Q: The target is a response regulator from a Chloroflexota bacterium.

Target sequence: MTSDEPEATTHNETNRQTILLVVDDDEDIGEFIAQALKDETPYQVLHVTDAARALETINSIKPSLFILDYSLPGIDGLKLADHLHLVEGLETIPIVMMSAVSPPAKEMRKRKITFLSKPFELNDLFATIEKLLAEQKK

Starting minibinder: MSAERRREYLEIIEKFYERAERELSPEEYEEFLRVFEGPRRRLNNGSPESFRKFIERIARFLGL

Here is the predicted structure of the unmutated complex.
């Protein structure tokens, strides 16, 4: 299957197309995390404050990784993760779950979710994201 | 660091200061201001990392 991909001259094409979606109802923390990610990584970063906005966003944007708060208004992050992974094209998109409480490990492993316990250092978040994105690309 | 990125971090810092004033007692808020006065002045020549670490310290002070 030989399609002439015109983007062979740009080695960073995946970085410019890589989108991180942060879902966190705490506007202060969510905006801070998003800005830190924008500065530390070459990726595009979007922040929304609830599950409905996240589900709306994926109608037009295909994220490469989700960063979800476990505690969201009206729905927990595990339920949101289930909804996101049912969307065509997003079934295997990695999810980082931020939580002050530990969800059952079996539930997170079954859902292909990486847990990050609050409070966490942003450098741990950055390292986790790079690891997951590297694993997704084969 | 671009002027736009600097402005965005400064806006984030202002929101955390407003939150600190709302959530801390007057005595605790006075201590907060005193603790962060010096570090805030050093941000004028800061990298994104220095802004990030400053905000992380504020968030930790607030229990976030």
């Amino acid at each position: 299957m030989t399609s002439d991909e015109p983007e062979a001259t740009t080695h960073n094409e995946t970085n410019r197309q890589t989108i991180l979606l942060v879902v966190d109802d705490d506007e202060d923390i969510g905006e801070f995390i998003a800005q830190a990610l924008k500065d530390e990584t070459p990726y595009q970063v979007l922040h929304v404050t609830d599950a409905a906005r996240a589900l709306e966003t994926i109608n037009s944007i295909k994220p490469s990784l989700f960063i979800l708060d476990y505690s969201l208004p009206g729905i927990d992050g595990l339920k949101l993760a289930d909804h996101l992974h049912l969307v065509e094209g997003l079934e295997t998109i990695p999810i980082v779950m931020m939580s002050a409480v530990s969800p059952p490990a079996k539930e997170m492993r079954k859902r292909k979710i990486t847990f990050l316990s609050k409070p966490f250092e942003l450098n741990d978040l950055f390292a986790t994201i790079e690891k997951l994105l590297a694993e997704q690309k084969k | 660091m671009s002027a736009e990125r600097r402005r965005e971090y400064l806006e984030i810092i202002e929101k955390f200061y407003e939150r600190a004033e709302r959530e801390l007692s007057p005595e605790e808020y006075e201590e907060f201001l005193r603790v962060f006065e010096g570090p805030r002045r050093r941000l004028n020549n800061g990298s994104p990392e220095s802004f990030r670490k400053f905000i992380e310290r504020i968030a930790r002070f607030l229990g976030l």

A: Every structure and binding outcome here is predicted from models of the two proteins together, not measured.

Q: The first step is Phe16→Leu/Arg52→Gln in the binder. Phe16 rests on target Asp28 and Ile29, while Arg52 lies against target Phe32, Ala36 and Leu122 and salt-bridges Glu40. What happens?

A: The design is predicted to bind worse. Leu16 loses target Ile29, and Gln52 keeps its packing but trades the salt bridge for a hydrogen bond. Either loss could matter.

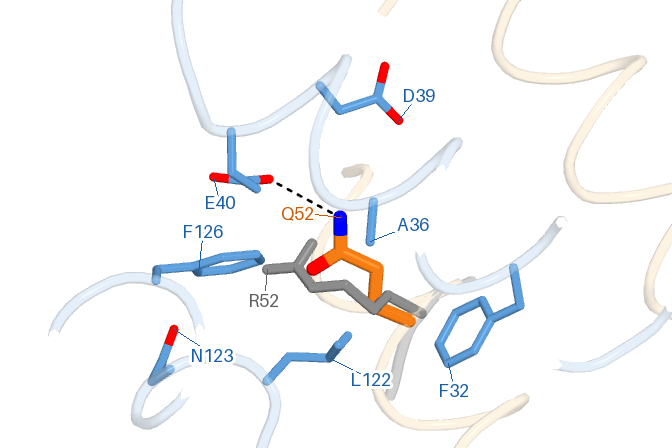
Arg52→Gln near target Phe32, Glu40 and Leu122, with the old side chain gray, the new one orange and target residues blue. In every panel, a dashed line is a polar contact in that particular model; some don't hold up in repeat predictions, and the text doesn't count them.

Q: What about Tyr9→Ser/Pro48→Glu? Tyr9, in the first helix, touches target Gln35 and hydrogen-bonds to Asp39, which Pro48 only grazes.

A: Predicted binding is far worse, with no reliable placement of the binder. Serine probably cannot match tyrosine's reach, and Glu48 may repel target Asp39.

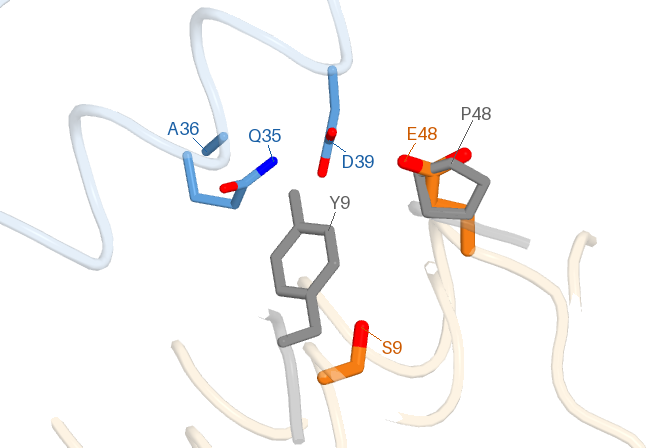
Tyr9→Ser/Pro48→Glu near target Gln35, Ala36 and Asp39.

Q: And Phe16→Tyr/Glu56→Asp? Phe16 covers target Asp28 and Ile29. Glu56, in the third helix, touches target Phe32 and Leu122 and hydrogen-bonds to the latter's backbone.

A: These are predicted to impair binding greatly, leaving the complex uncertain. Aspartate may be too short for that bond, or the added hydroxyl may fit poorly.

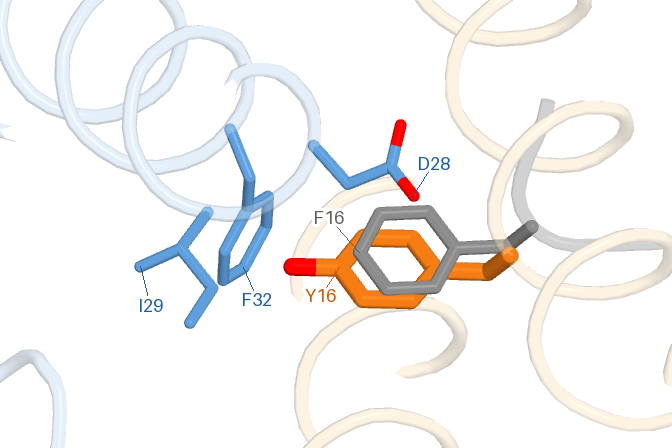
Phe16→Tyr beside target Asp28, Ile29 and Phe32.

Q: Next is Ile55→Met/Leu64→Phe. Ile55 sits on target Phe32, and Leu64, at the binder's tail, on target Ile29.

A: The pair is predicted to bind much worse, and no dependable arrangement emerges. Both positions stay hydrophobic, so shape may matter here.

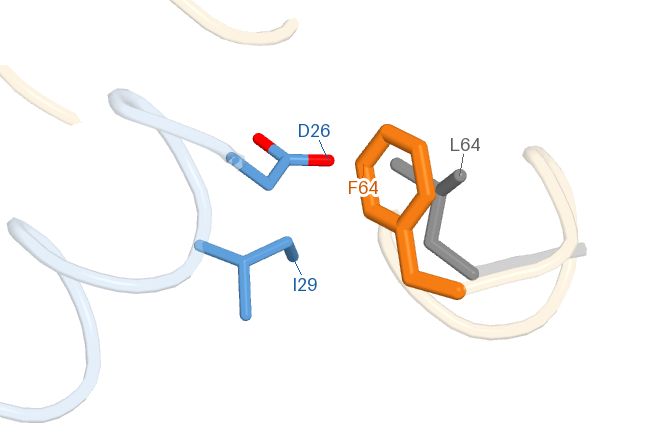
Leu64→Phe near target Asp26 and Ile29.

Q: How does Lys15→Glu/Glu56→Leu fare? Lys15 salt-bridges target Glu31, and Glu56 bonds to the backbone of target Leu122.

A: Far worse binding is predicted, without a trustworthy pose. Glu15 would face a like charge, and leucine's side chain cannot hydrogen-bond.

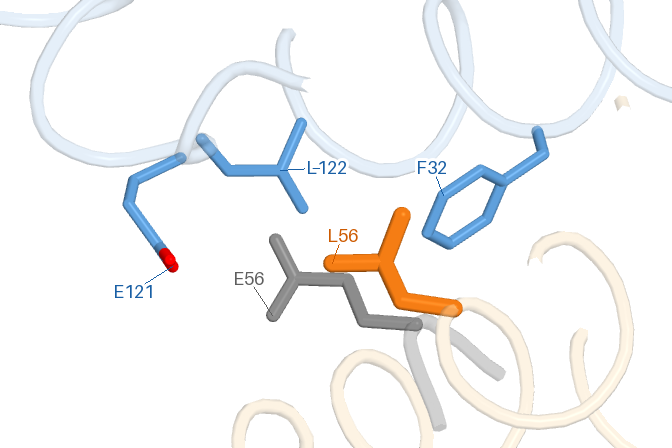
Glu56→Leu near target Phe32, Glu121 and Leu122.

Q: Then Arg19→Asn/Ile55→Val? Arg19 forms salt bridges with target Asp26 and Asp28, and Ile55 meets target Phe32.

A: This is predicted to impair binding severely, and the binder's position is unclear. Asparagine gives up charge and reach, while valine may cover the target's ring less well.

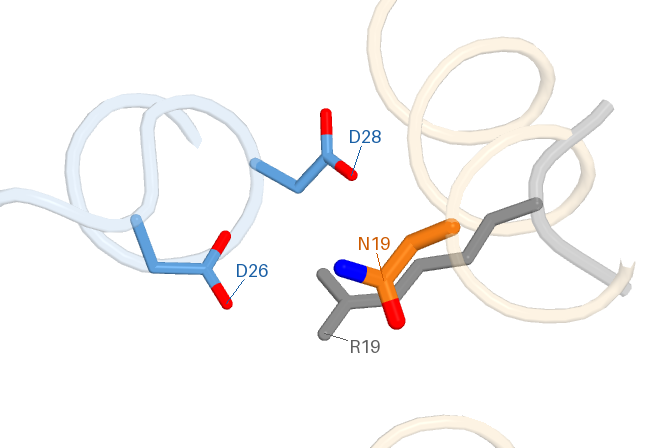
Arg19→Asn facing target Asp26 and Asp28.

Q: What of Arg5→Phe/Ile55→Glu? Arg5 salt-bridges target Asp39, and Ile55 leans on target Phe32.

A: Again the design is predicted to bind far worse, with no convincing complex. Burying a charge against target Phe32 is plausibly costly, though the change at position 5 may contribute.

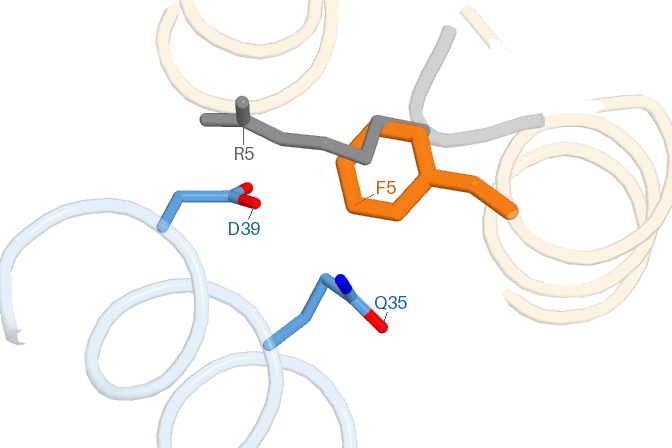
Arg5→Phe near target Gln35 and Asp39.

Q: Now Arg52→Asp/Leu64→Phe. Arg52 spans target Phe32, Ala36, Leu122 and Glu40, and Leu64 touches target Ile29.

A: Predicted binding falls sharply, and the binder cannot be placed with confidence. Asp52 would put a short, negative side chain near target Glu40, but Phe64 also featured in an earlier large loss.

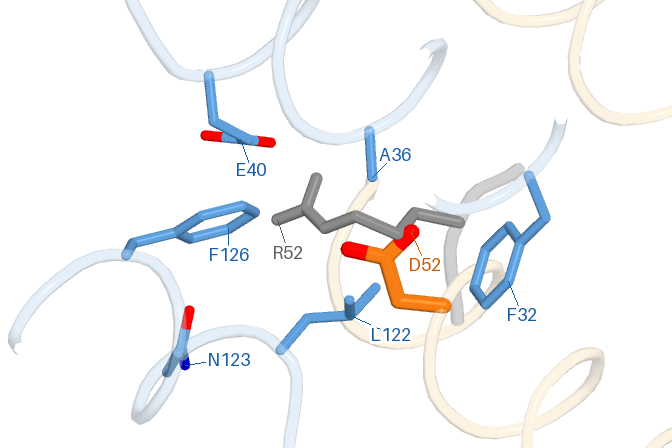
Arg52→Asp near target Phe32, Ala36, Glu40 and Leu122.

Q: What does Ile12→His/Lys15→Asp do? Ile12 nestles against target Phe32 and Gln35, and Lys15 pairs with target Glu31.

A: It is predicted to impair binding. His12 keeps those contacts and adds target Glu31, but Asp15 sits near target Asp28 and Glu31. Repulsion replacing a salt bridge is the likelier cause.

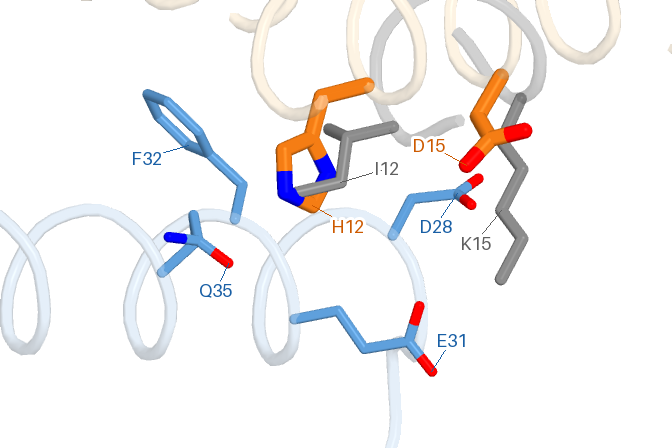
Ile12→His/Lys15→Asp near target Asp28, Glu31, Phe32 and Gln35.

Q: And Arg5→Gln/Tyr17→Phe? Arg5 pairs with target Asp39, while Tyr17 has no lasting contact with the target.

A: This is predicted to bind better and becomes the best design so far. Gln5 hydrogen-bonds to target Asp39, Phe17 stays off the interface, and binder Ile12 gains target Glu31. That salt bridge seems dispensable, but the contacts do not clearly explain the gain.

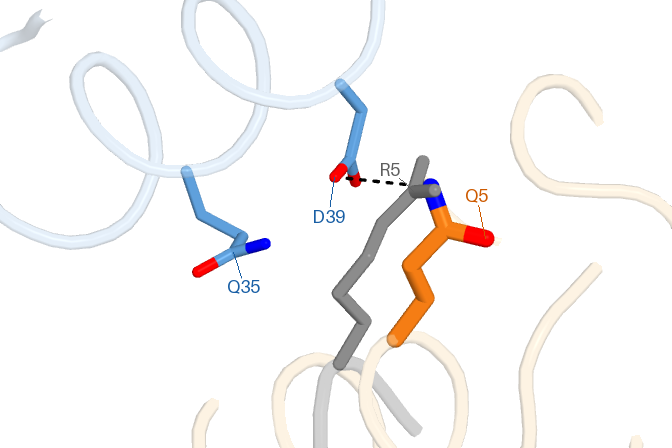
Arg5→Gln beside target Gln35 and Asp39.

Q: From there, what about Glu8→Thr/Phe16→Met? Glu8 touches target Gln35 and lies near the like charge of Glu31. Phe16 rests on target Asp28 and Ile29.

A: The design is predicted to bind worse. Thr8 keeps target Gln35, but Met16 only brushes Ile29. Binder Ile12 loses target Glu31 and Gln35, and binder Arg52 loses target Phe126. Removing the ring may loosen the surrounding packing.

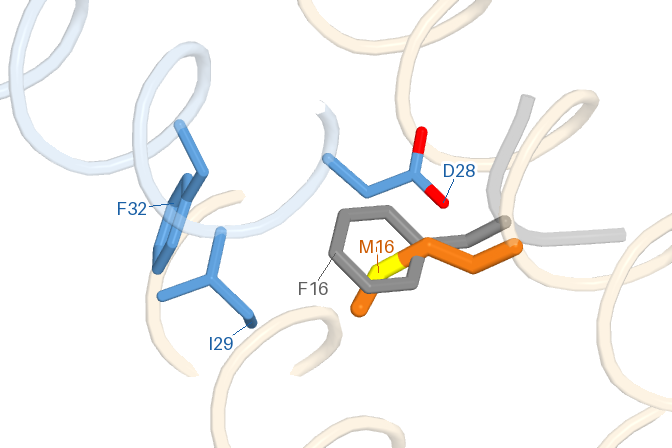
Phe16→Met near target Asp28, Ile29 and Phe32.

Q: Next, Lys15→Pro/Ile55→Thr, where the old residues meet target Glu31 and Phe32, respectively.

A: These are predicted to impair binding greatly, and no reliable pose results. Proline removes the salt bridge and probably distorts the first helix, while threonine offers target Phe32 less hydrophobic surface.

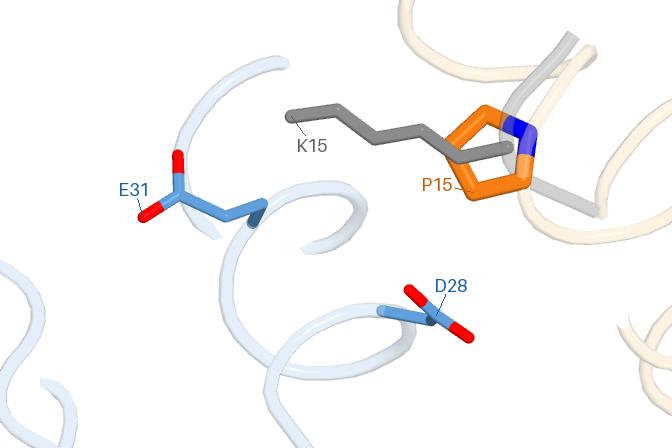
Lys15→Pro near target Asp28 and Glu31.

Q: How about Phe16→Leu/Glu56→Asp? Phe16 contacts target Asp28 and Ile29, and Glu56 reaches target Phe32 and the Leu122 backbone.

A: Much worse binding is predicted, with the complex unresolved. An earlier design with Leu16 still docked, whereas neither with Asp56 does so reliably, which casts suspicion on the shorter side chain at 56.

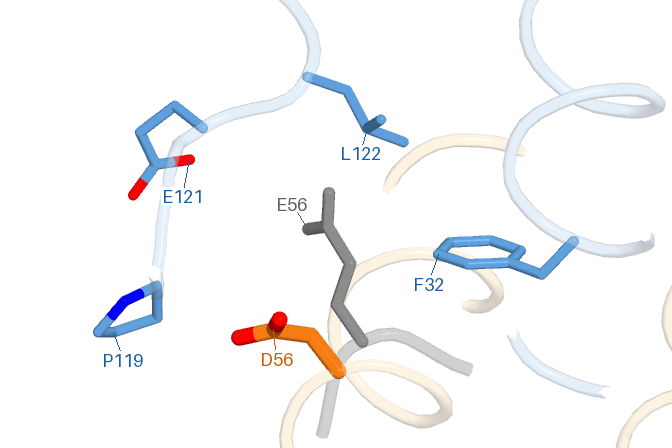
Glu56→Asp near target Phe32, Pro119 and Leu122.

Q: And Glu8→Lys/Glu56→Gln? Glu8 lies on target Gln35 near Glu31, and Glu56 on target Phe32 and Leu122.

A: The pair is predicted to improve binding and joins the best design so far. Lys8 keeps target Gln35. Gln56 keeps its packing and now bonds to the backbone of target Phe120, though binder Arg52 loses target Phe126. Shedding negative charge opposite an acidic surface may help at either position.

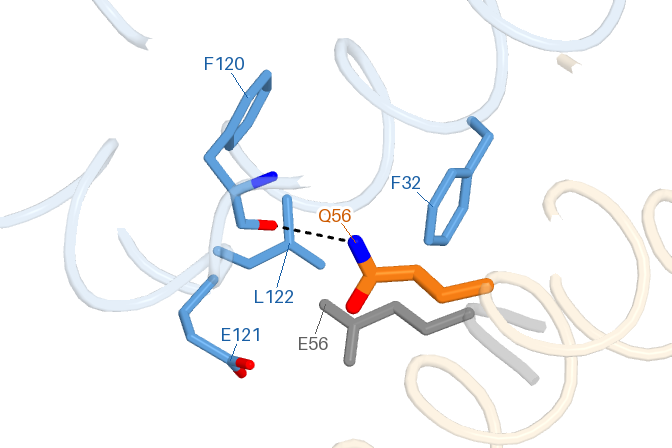
Glu56→Gln near target Phe32, Phe120 and Leu122.

Q: What follows from Tyr9→Leu/Arg60→Pro? Tyr9 now lies against target Phe32, Gln35 and Asp39, hydrogen-bonding to the last. Arg60 touches target Pro119.

A: The design is predicted to bind far worse. Leu9 scarcely reaches target Gln35 and Asp39, and Pro60 makes no stable contact. Proline may also disrupt the third helix.

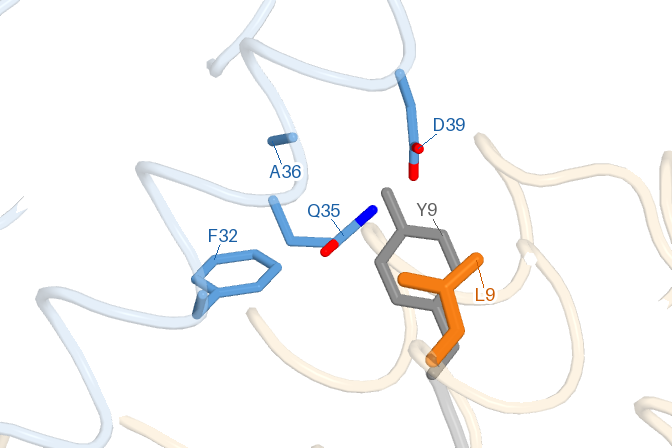
Tyr9→Leu near target Phe32, Gln35 and Asp39.

Q: Then Gln5→Asp/Tyr9→Met? Gln5 only skims target Asp39 in this model, while Tyr9 hydrogen-bonds to it and touches target Phe32 and Gln35.

A: This is predicted to impair binding. Asp5 bonds to target Gln35 but crowds the like charge of Asp39. Met9 touches target Gln35 and Ala36 while losing Phe32 and Asp39. Binder Arg52 regains target Phe126, apparently without compensating.

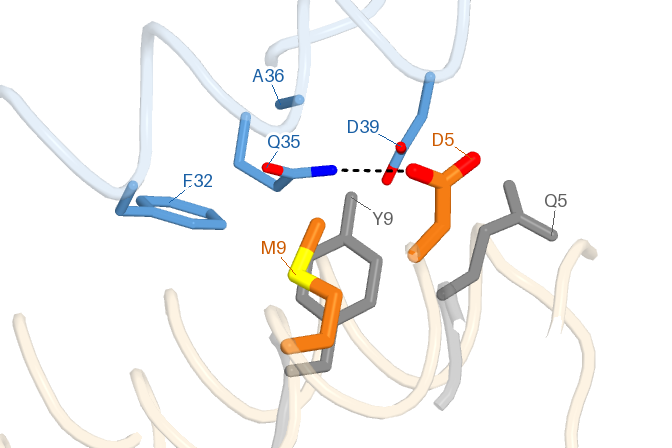
Gln5→Asp/Tyr9→Met near target Phe32, Gln35, Ala36 and Asp39.

Q: What about Gly38→Glu/Pro48→Ile? Neither old residue, in the binder's second and third helices, steadily touches the target.

A: The result is predicted to bind better, so both substitutions enter the best design so far. Ile48 lies against target Asp39, while Glu38 stays clear. The added packing could help, as could replacing glycine in a helix; their shares are unknown.

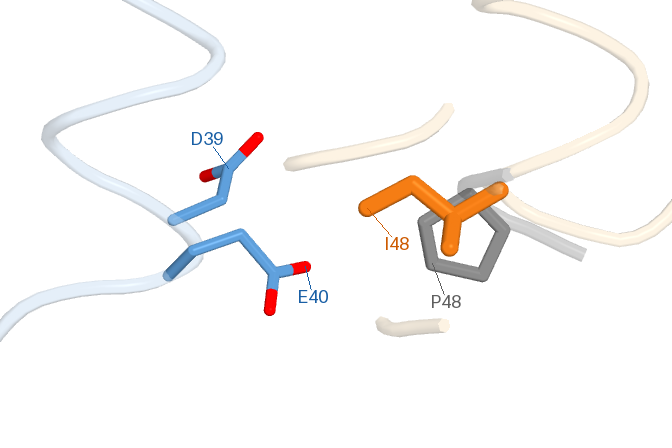
Pro48→Ile near target Asp39 and Glu40.

Q: And Ser25→Thr/Arg52→Ile? Ser25 is in a loop off the interface. Arg52 lies across target Phe32, Ala36, Glu40 and Leu122, with salt bridges to Asp39 and Glu40.

A: Predicted binding is about the same, and neither is kept. Thr25 makes no steady contact, and Ile52 retains the packing without the salt bridges. Binder Tyr9 gains a hydrogen bond to target Gln35's backbone, and binder Arg60 pairs with target Glu121. These may offset the loss, or packing may be position 52's main job.

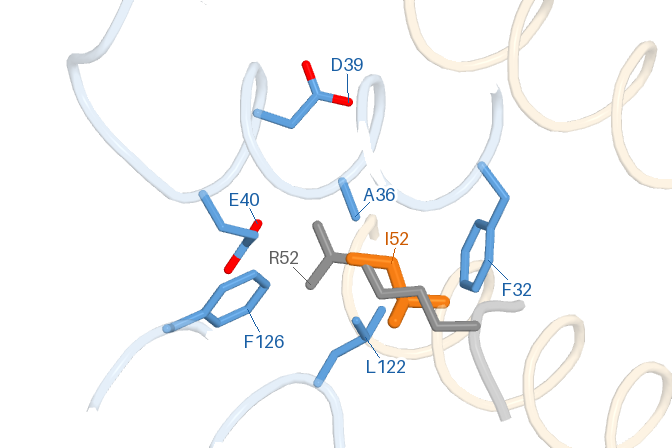
Arg52→Ile near target Phe32, Ala36, Glu40 and Leu122.

Q: How does Tyr9→His/Arg19→Lys fare? Tyr9 contacts target Phe32, Gln35 and Asp39, and Arg19 pairs with target Asp26 and Asp28.

A: It is predicted to bind worse. Lys19 keeps both salt bridges, and His9 keeps the hydrogen bond to target Asp39 but loses its packing. Binder Phe16 and Phe51 gain target Phe32, and binder Arg22 pairs with target Asp28, yet binder Gln5, Ile12 and Lys15 lose contacts, including the bridge to target Glu31. The smaller ring may let the first helix shift.

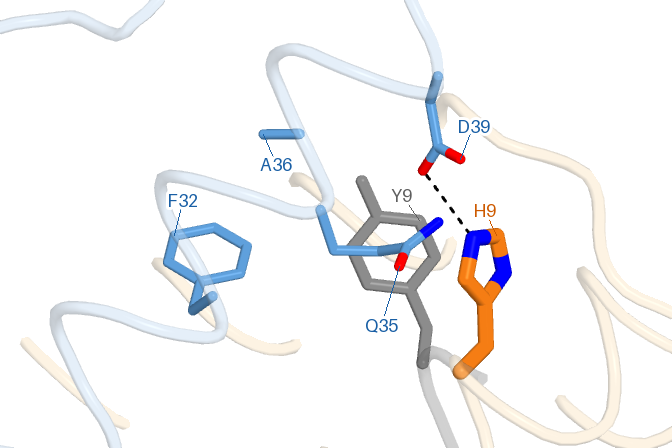
Tyr9→His near target Phe32, Gln35 and Asp39.

Q: Which design is best overall?

A: The one carrying Arg5→Gln/Glu8→Lys/Tyr17→Phe/Gly38→Glu/Pro48→Ile/Glu56→Gln. It is predicted to bind far better than the start, with a confidently modelled interface.

Final sequence: MSAEQRRKYLEIIEKFFERAERELSPEEYEEFLRVFEEPRRRLNNGSIESFRKFIQRIARFLGL

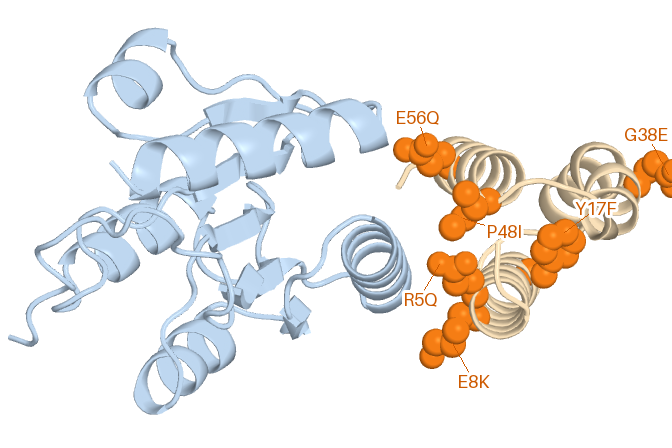
The whole final complex, with the target pale blue, the binder pale orange and side chains that differ from the start as orange spheres.

Q: What does this target want from a binder?

A: The predictions favor hydrophobic packing on target Phe32 and Ile29, supplied by binder Ile12, Phe16, Ile55 and Leu64. They favor tyrosine at binder position 9, which both packs and hydrogen-bonds to target Asp39, and positive side chains at 15 and 19, facing target Glu31, Asp26 and Asp28.

Binder position 52 seems to need enough bulk to cover target Phe32, Ala36 and Leu122, with charge optional. Position 56 suits a long polar side chain, such as glutamine, that reaches the target's backbone. Gln5, Lys8 and Ile48 fit around target Gln35 and Asp39.

The predictions disfavor acidic side chains facing the target's acids, prolines within helices, aspartate at 56, phenylalanine at 64, and replacing Tyr9, Phe16 or Ile55. Since substitutions came in pairs, each single-position preference remains an inference.